Q: The target is an RNA-binding protein from the Terrabacteria group, and the binder is an antibody Fv. Residues are numbered sequentially along each chain as shown.
Target sequence: MINFKLETEYIELNKLLKVTQICSSGGIANHLITDKLVRVDGEIETRKRCKIRSGQRVTYKNKSILVE
Starting heavy-chain and light-chain variable domains: VH: EVQLVESGGGLVQPGGSLRLSCAASGLTDSNFATRWVRQAPGKGLEWVSLINPLDTTYYADSVKGRFIISRHNSKNILYLQMNSLRAEDTAVYFCARAIDDPNALVWGQGTAVTVSA VL: DIQLTQSPSFLSASVGDRVTITCRASQGIDSQLAWYQQKPGRAPKLLIYAADSLQSGVPSRFSGSGSGTVFTLTISSLQPEDFATYYCQQKDDGTYTFGQGTKLEIK

A model of the two together, with the target as the first chain:
């Protein structure tokens, strides 16, 4: 479980995957999202720049991020 | 297997109050958002409210200021306190909760609320 | 807010028919659309997520397509157990929007 502390109102999903080092680049993050491999609050999310807010949970394979 | 059971529905007069419960069983250590969705007789599905793992709450405009979603600290129970009830709140109320893969969303069977003059 | 409009609102068809239901979004939602089946007195059941992905345990006669603003649910060979109401649904910012539903009757 990764805890990511949000400093703004939201962070875009592709940026979240990069800054938490689940992905090495934004391009890889975009690809994972559009390939239906990333879940937000347990549901597949395909929007690369989906806004993620405090309290949401993002999952990819066995990795999980709780946005605080 | 995760199961959700709603309760607390019934008959109430306009202006009255009810508290619905959503009890979860079979949970492993799941930290996902839980939501209420309602369905008026003969009508479609309408989202009502959500509470996330950090207890942040969200409400549909139609219920904002009248409904309060909350969590029981020591139990797998969520509540929906419904105040100032109106005839248009008449519906079957479902709770729904995300779980870990492969089945992302589990629904309860619903509890009926009737608000009649 | 995003609105979802389904067509037709009501559909009658025979066993073995190919059935298509359309959902239109008031603005672009990429591929972020789900299809649910609901039988009388029961909770909704997820059929299709992310426009075209089949949920586990759902028969392969169900399929979805579309992106942007127009989406379709297709049942390739209608079975007696497919009589139900079908809803499209999208999620935005933690909230759900549902289409008004399409009631499918089997002759």
No measured affinities support anything said here about binding; the structures and the outcomes alike are computed predictions. Call the best design so far "the parent", which for now is the starting design. The first mutant carries three heavy-chain CDR-H3 substitutions, I99G, D101E and L105A. Do they make the binder–target association less stable?

A: No, the association is predicted to become more stable, by a plain margin, so all three carry forward into a new parent. Before, heavy-chain Ile99 and Asp101 only grazed target Gly42 and Arg39, and Leu105 touched nothing. Now the backbones of Gly99, Glu101 and the unchanged Asp100 hydrogen-bond to target Arg39, Pro102 packs against Ile44, and Asn103 pairs backbone to backbone with Gly42. Perhaps trimming two bulky side chains lets the loop settle closer, but the three substitutions cannot be separated.

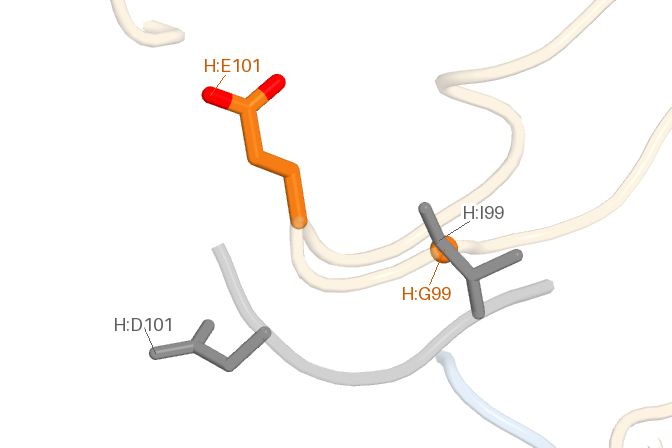
Close-up of heavy-chain D101E and I99G, with the old side chains in gray and the new ones in orange, the old binder being laid onto the new pose; target residues would be blue, but none is close enough to be drawn. Throughout, dashed lines are the polar contacts of just the one model drawn; a bond that most other predictions lack is treated as absent in the text.

Q: The next mutant has heavy-chain N31L, in CDR-H1. Describe the change in predicted affinity.

A: Predicted affinity holds steady, so the parent stays as it was. Asn31 barely meets target Arg57, while Leu31 packs on it and adds a backbone hydrogen bond. Heavy-chain Leu54 also gains a backbone pairing with Gly55. A plausible reading is that swapping a polar side chain for a greasy one at this spot brings contact but little net gain.

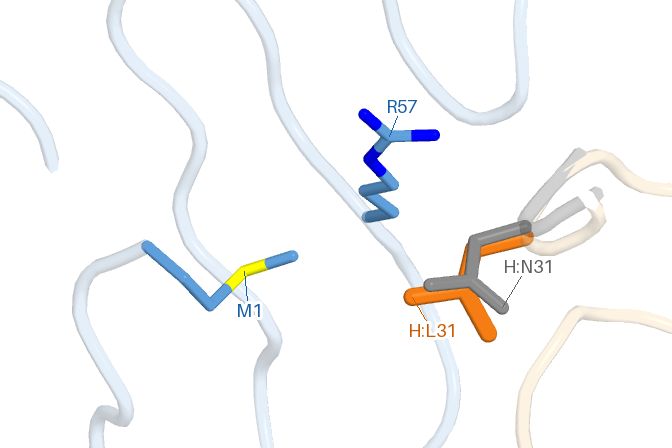
Close-up of heavy-chain N31L, with target residues Met1 and Arg57 drawn.

Q: Claim: the mutant with heavy-chain A104S, in CDR-H3, and the parent bind the target about equally. True or false?

A: True, about equally, according to the prediction, and the substitution is not kept. Neither Ala104 nor Ser104 settles against the target. The model does lose neighbouring contacts: Asp100 with Arg39, Pro102 with Ile44, and Asn103 with Gly42. Since the outcome does not move, those contacts may be worth little individually.

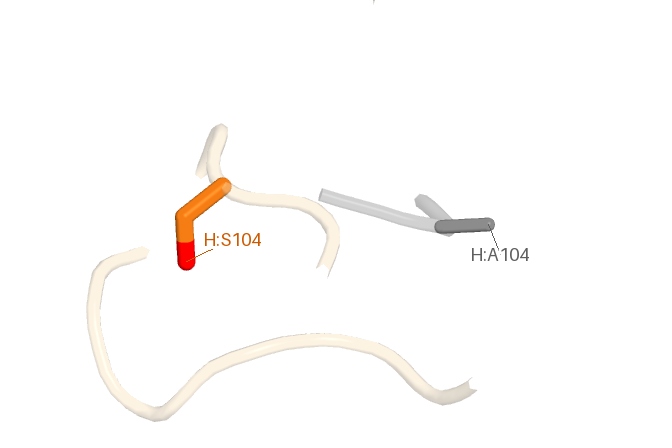
Close-up of heavy-chain A104S, with the old binder laid onto the new pose and no target residue close enough to be drawn.

Q: Now heavy-chain A98P, at the start of CDR-H3. Would you expect it to destabilise the binder–target complex?

A: No, the complex is predicted to be stabilised, plainly so, and Pro98 joins the parent. Both Ala98 and Pro98 pack on target Gly42. Elsewhere the model actually gives up contacts: the backbone hydrogen bonds from Gly99 and Asp100 to Arg39, and the packing of Pro102 on Ile44. The contact list therefore doesn't explain the gain. Proline is stiffer than alanine, so a better-held loop is one possible inference.

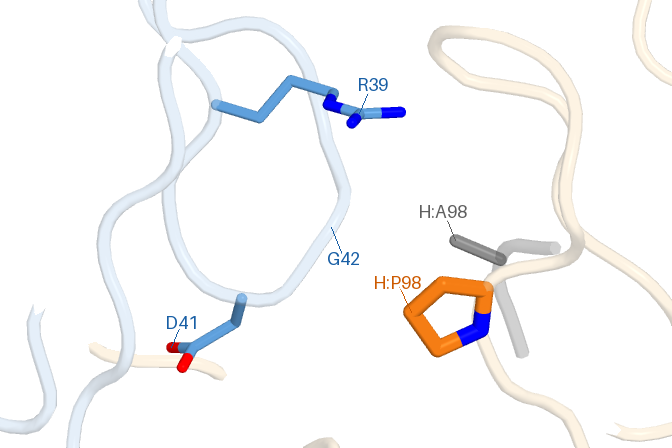
Close-up of heavy-chain A98P, with target residues Arg39, Asp41 and Gly42 drawn.

Q: The next mutant combines heavy-chain R35H in CDR-H1, heavy-chain L54F in CDR-H2 and light-chain G94I in CDR-L3. Is the trio likely to strengthen binding?

A: No, it is predicted to weaken binding, and by a large margin, so the parent is unchanged. Arg35 forms a salt bridge with target Glu43; His35 finds no steady partner. Phe54 keeps Leu54's packing on Gly55 and Leu66 and adds Glu68, while Ile94 merely grazes Arg53, where Gly94 touched nothing. Light-chain Asp92 also loses its salt bridge with Arg47. Losing charge pairing probably hurts, though the trio cannot be untangled.

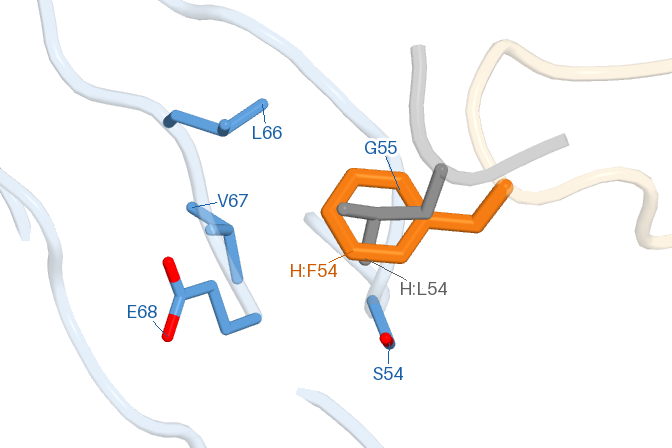
Close-up of heavy-chain L54F, with target residues Ser54, Gly55, Leu66, Val67 and Glu68 drawn.

Q: Take light-chain K91E alone, in CDR-L3. Will the target be bound less tightly?

A: Yes, much less tightly, by prediction, and the substitution is dropped. In the parent, the Lys91 side chain hydrogen-bonds to the backbone of target Val40 and packs on Glu43, while its own backbone bonds to Arg47. With Glu91, the model no longer places the binder dependably, so no replacement contacts can be read. The likely reason is charge: a negative side chain now sits where a positive one lay against acidic Glu43.

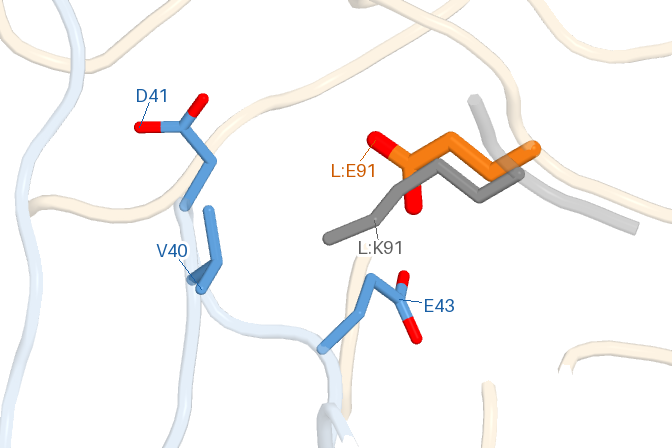
Close-up of light-chain K91E, with target residues Val40, Asp41 and Glu43 drawn.

Q: Does heavy-chain N52T, in CDR-H2, make the association less stable?

A: No, predicted stability is about the same, and Asn52 remains in the parent. Asn52 packs on target Gly55; Thr52 instead hydrogen-bonds through its side chain to Gly55's backbone. Nearby, Pro53 gains packing on Asp41, Leu54 pairs with Gly55 through the backbones, and Thr56 bonds to the backbone of Ser54, while Phe32 loses its packing on Arg57. Threonine is also small and polar, which may be why the site tolerates it.

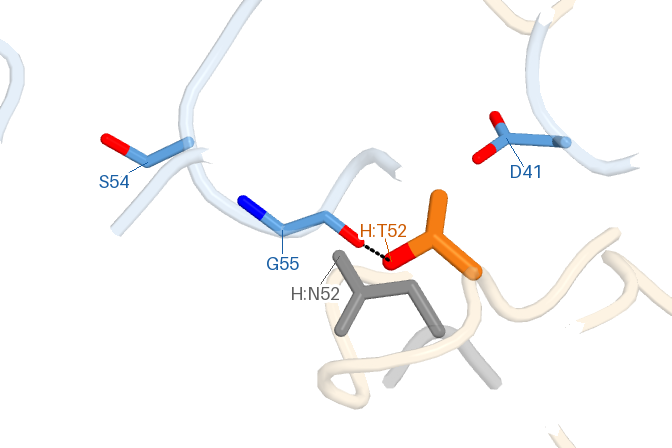
Close-up of heavy-chain N52T, with target residues Asp41, Ser54 and Gly55 drawn.

Q: The next mutant joins heavy-chain F32D in CDR-H1 with light-chain Y49L in the framework and D92Q in CDR-L3. Describe the change in predicted affinity.

A: Predicted affinity falls, and steeply, leaving the parent in place. Phe32 packs on target Asp41, Gly42 and Arg57, Tyr49 packs on Ile44, and Asp92 makes a salt bridge with Arg47. None of the three replacements can be located reliably in the new model. Putting a negative charge beside Asp41 in place of an aromatic ring is a likely problem, but the shares of the three remain unknown.

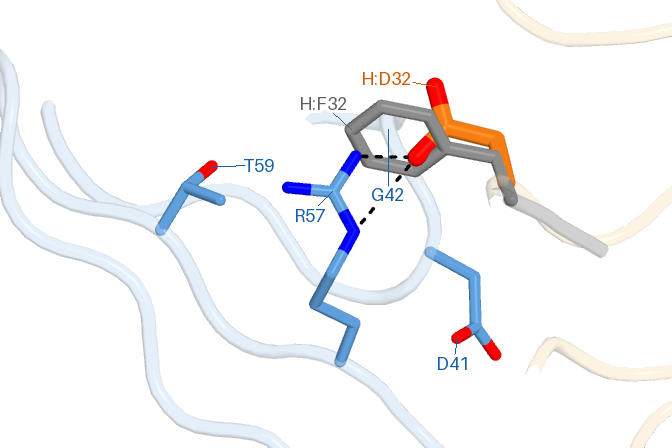
Close-up of heavy-chain F32D, with target residues Asp41, Gly42, Arg57 and Thr59 drawn.

Q: Claim: the mutant with light-chain Q32R in CDR-L1, A50P in CDR-L2 and Y96F in CDR-L3 binds the target about as well as the parent. True or false?

A: False; it is predicted to bind worse, by a plain margin, and nothing is kept. Gln32 hydrogen-bonds to Thr46 and to the backbones of Ile44 and Thr46, and packs on Glu45 and Arg47. Arg32 swaps this for a salt bridge with Glu45, but lies near the like-charged Arg47. Pro50 packs on Lys36 and Ile44 without Ala50's backbone hydrogen bond to Lys36. Phe96 lacks the hydroxyl of Tyr96 and loses its contact with Glu43. That lost polarity may contribute, but the mutant doesn't isolate it.

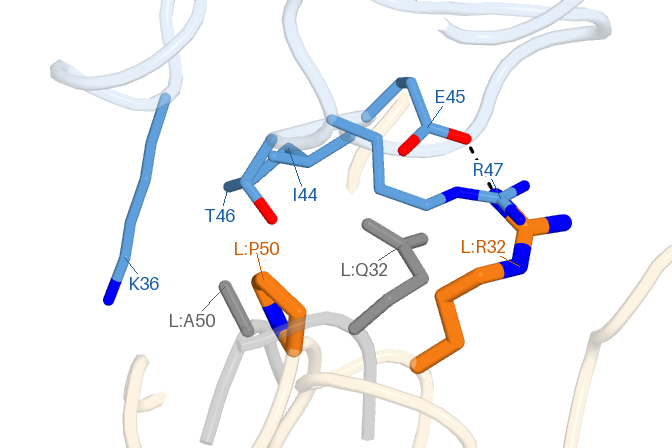
Close-up of light-chain Q32R and A50P, with target residues Lys36, Ile44, Glu45, Thr46 and Arg47 drawn.

Q: Light-chain Y49F removes just one hydroxyl from the framework residue. Would you expect it to destabilise the complex?

A: No, complex stability is predicted to stay the same, and Tyr49 remains. Tyrosine and phenylalanine both pack on target Ile44. The inference is that the aromatic ring does the work here and the hydroxyl is dispensable.

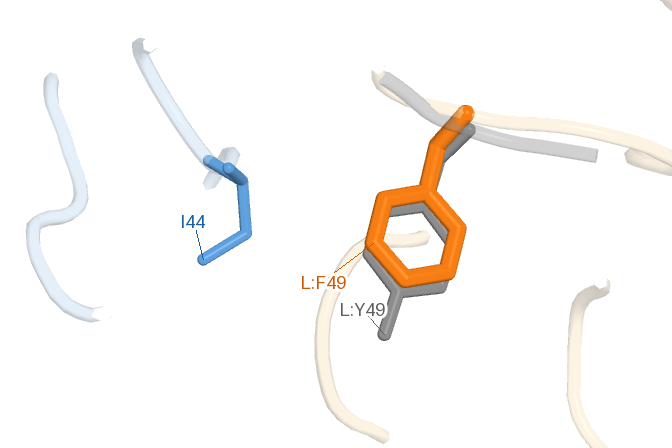
Close-up of light-chain Y49F, with target residue Ile44 drawn.

Q: Next come heavy-chain F32Y in CDR-H1, light-chain S31D in CDR-L1 and light-chain D52Q in CDR-L2, together. Is this mutant likely to strengthen binding?

A: No, it is predicted to weaken binding greatly, so the parent stands. Tyr32 keeps Phe32's packing on target Arg57 but loses Asp41 and Gly42. Asp31, like Ser31, makes only glancing contact, and Gln52 loses Asp52's salt bridge with Lys36. Heavy-chain Arg35 also drops its salt bridge with Glu43. The added hydroxyl on residue 32 may fit poorly, but three changes at once leave that open.

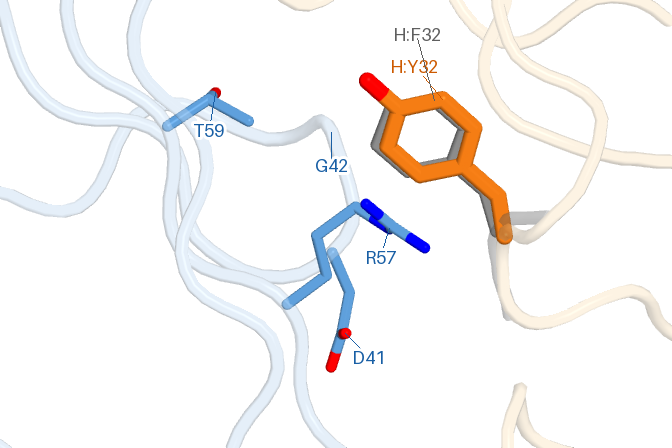
Close-up of heavy-chain F32Y, with target residues Asp41, Gly42, Arg57 and Thr59 drawn.

Q: Light-chain D52G now tests position 52 alone. Will the target be bound less tightly?

A: No, equally tightly, as far as the prediction shows, and Asp52 stays in the parent. Gly52 has no side chain to keep the salt bridge with target Lys36. Light-chain Asp30 and Gln32 lose contacts too, while heavy-chain Pro102 gains packing on Ile44 and Asn103 a backbone pairing with Gly42. The Lys36 salt bridge thus seems dispensable, and its loss alone is unlikely to account for the previous mutant's steep fall.

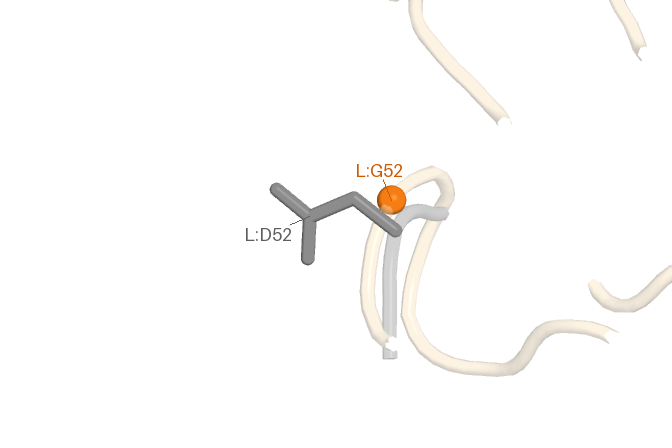
Close-up of light-chain D52G, with the old binder laid onto the new pose and no target residue close enough to be drawn.

Q: Does heavy-chain D100F, in CDR-H3, make the association less stable?

A: No, predicted stability is about the same, and the parent keeps Asp100. Asp100 only skims target Arg39, and Phe100 has no steady contact at all. With so little touching the target, even a change from acidic to aromatic probably has little to act on.

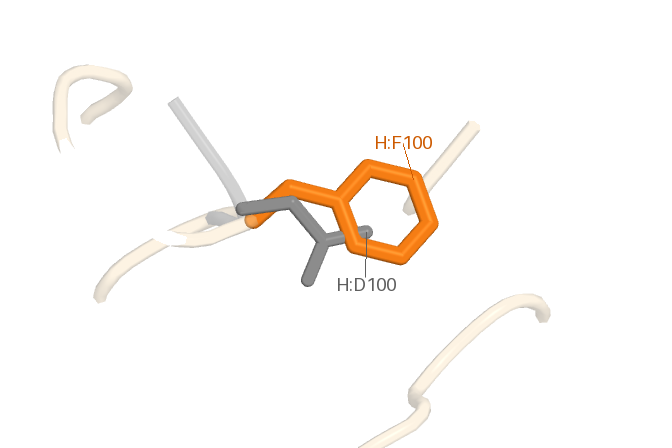
Close-up of heavy-chain D100F, with no target residue close enough to be drawn.

Q: Describe the change in predicted affinity when heavy-chain D29R reverses a charge in CDR-H1.

A: Predicted affinity falls plainly, and the substitution is not adopted. Asp29 makes a salt bridge with target Arg57; Arg29 makes no steady contact. Two positive side chains would repel rather than pair, which is the probable reason.

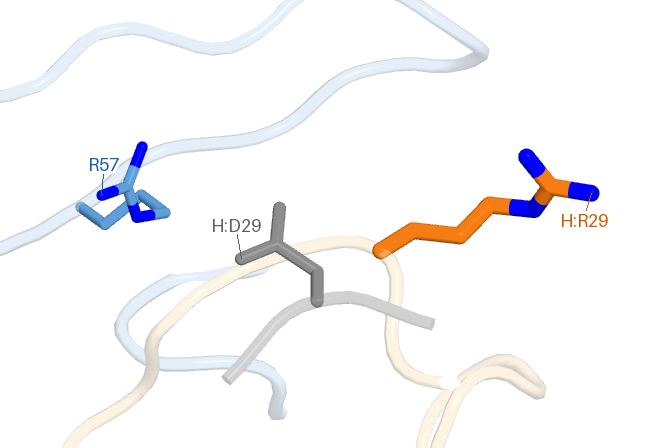
Close-up of heavy-chain D29R, with target residue Arg57 drawn.

Q: Claim: the mutant with heavy-chain P98R in CDR-H3, light-chain Y49H in the framework and light-chain D92N in CDR-L3 matches the parent in binding. True or false?

A: False; it is predicted to bind far worse, and the parent is retained. Pro98 packs on target Gly42, Tyr49 on Ile44, and Asp92 pairs with Arg47. The new model gives no trustworthy position for any of the replacements. A long charged arginine in place of compact Pro98 may be hard to fit, but no single change can be blamed.

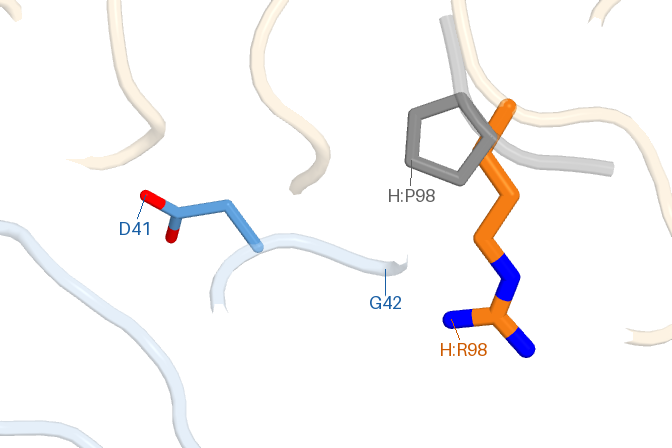
Close-up of heavy-chain P98R, with target residues Asp41 and Gly42 drawn.

Q: Another mutant unites heavy-chain N31L in CDR-H1, heavy-chain N52T in CDR-H2 and light-chain Y96R in CDR-L3. Would you expect it to destabilise the complex?

A: No, the complex is predicted to be strongly stabilised, and all three substitutions enter the new parent. Leu31 adds packing on target Arg57 to the backbone hydrogen bond Asn31 already made. Thr52 bonds to Gly55's backbone, where Asn52 packed. Arg96 replaces Tyr96's hydrogen bond to Glu43 with a salt bridge. N31L and N52T were each about neutral alone, so the opposite charges of Arg96 and Glu43 are a natural suspect, but Y96R was never tried by itself and the three may act jointly.

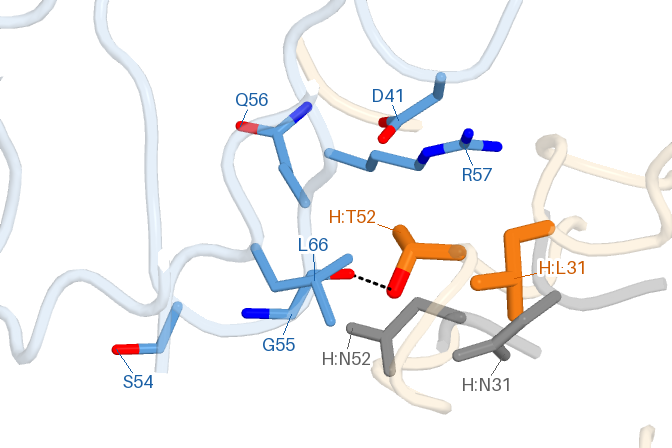
Close-up of heavy-chain N52T and N31L, with target residues Asp41, Ser54, Gly55, Gln56, Arg57 and Leu66 drawn.

Q: On that parent, a mutant takes heavy-chain F32S and A33H in CDR-H1 with P53F in CDR-H2. Is it likely to strengthen binding?

A: No, binding is predicted to weaken severely, and the parent holds. Phe32 packs on target Asp41 and Gly42, Ala33 packs on Asp41 and pairs with its backbone, and Pro53 packs on Asp41 and Arg57. None of the new side chains is placed with confidence. Two bulkier residues and one much smaller one probably disrupt this close packing, in proportions the mutant can't reveal.

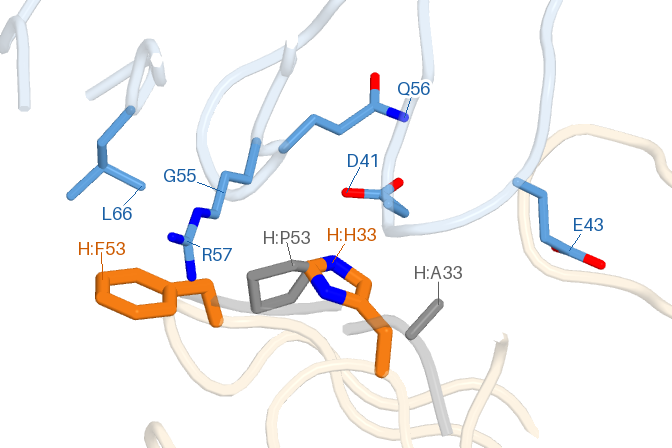
Close-up of heavy-chain P53F and A33H, with target residues Asp41, Glu43, Gly55, Gln56, Arg57 and Leu66 drawn.

Q: Consider heavy-chain T34M, also in CDR-H1. Will the target be bound less tightly?

A: Yes, far less tightly, by prediction, so Thr34 stays. Neither Thr34 nor Met34 touches the target steadily. Phe32 loses Asp41, Leu54 loses Leu66 and Pro102 loses Ile44, while Pro98 gains Glu43 and light-chain Gln32 gains Glu45. These shifts don't fully explain so large a drop; the longer methionine may disturb the loop from behind.

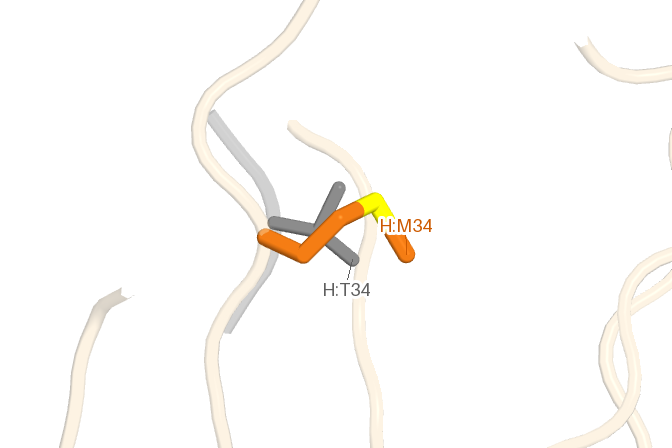
Close-up of heavy-chain T34M, with no target residue close enough to be drawn.

Q: Which design is best overall?

A: The parent that already carries N31L, N52T and Y96R, predicted to bind far better than the starting design. It also holds the heavy-chain substitutions A98P, I99G, D101E and L105A.
Final heavy-chain and light-chain variable domains: VH: EVQLVESGGGLVQPGGSLRLSCAASGLTDSLFATRWVRQAPGKGLEWVSLITPLDTTYYADSVKGRFIISRHNSKNILYLQMNSLRAEDTAVYFCARPGDEPNAAVWGQGTAVTVSA VL: DIQLTQSPSFLSASVGDRVTITCRASQGIDSQLAWYQQKPGRAPKLLIYAADSLQSGVPSRFSGSGSGTVFTLTISSLQPEDFATYYCQQKDDGTRTFGQGTKLEIK

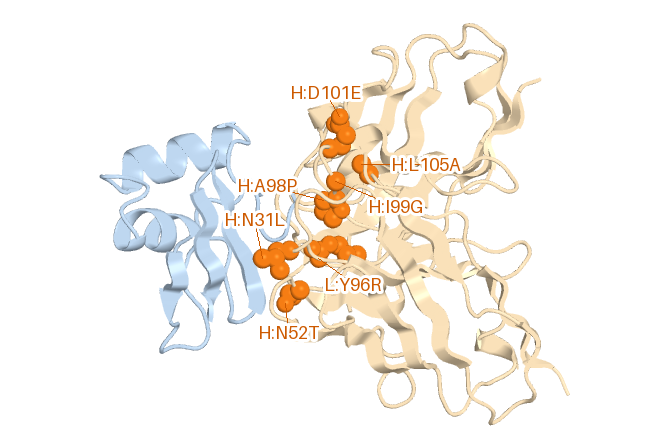
The whole final complex, with the target in pale blue, the binder in pale orange, and the side chains that differ from the start as orange spheres.

Q: What does this target want from a binder?

A: The predictions favor charge matching around a compact, well-packed centre. Target Glu43 and Glu45 call for positive side chains: light-chain Lys91 is the clearest case, since reversing its charge alone is very costly. Arg96 on the light chain and Arg35 on the heavy chain also pair with Glu43, though both were changed only in groups. Target Arg57 favors an acid at heavy-chain 29, where arginine alone does harm, and light-chain Asp93 similarly meets Arg53.

Around Asp41 and Gly42, heavy-chain Phe32, Ala33 and Pro98 pack closely. Keeping them looks prudent: every mutant that altered Phe32, even to tyrosine, fared far worse, though always with other changes. Light-chain 49 wants an aromatic ring against Ile44; phenylalanine serves as well as tyrosine, while leucine and histidine appeared only in failing groups. Heavy-chain 52 accepts a small polar residue facing Gly55, and heavy-chain 31 accepts leucine against Arg57.

Not every contact matters equally. Light-chain Asp52's salt bridge with Lys36 can go at no predicted cost, and heavy-chain 100 and 104 tolerate change. What to avoid is like charge against like, bulk in the tight CDR-H1 region, and the assumption that a residue without target contacts, such as heavy-chain Thr34, is free to change.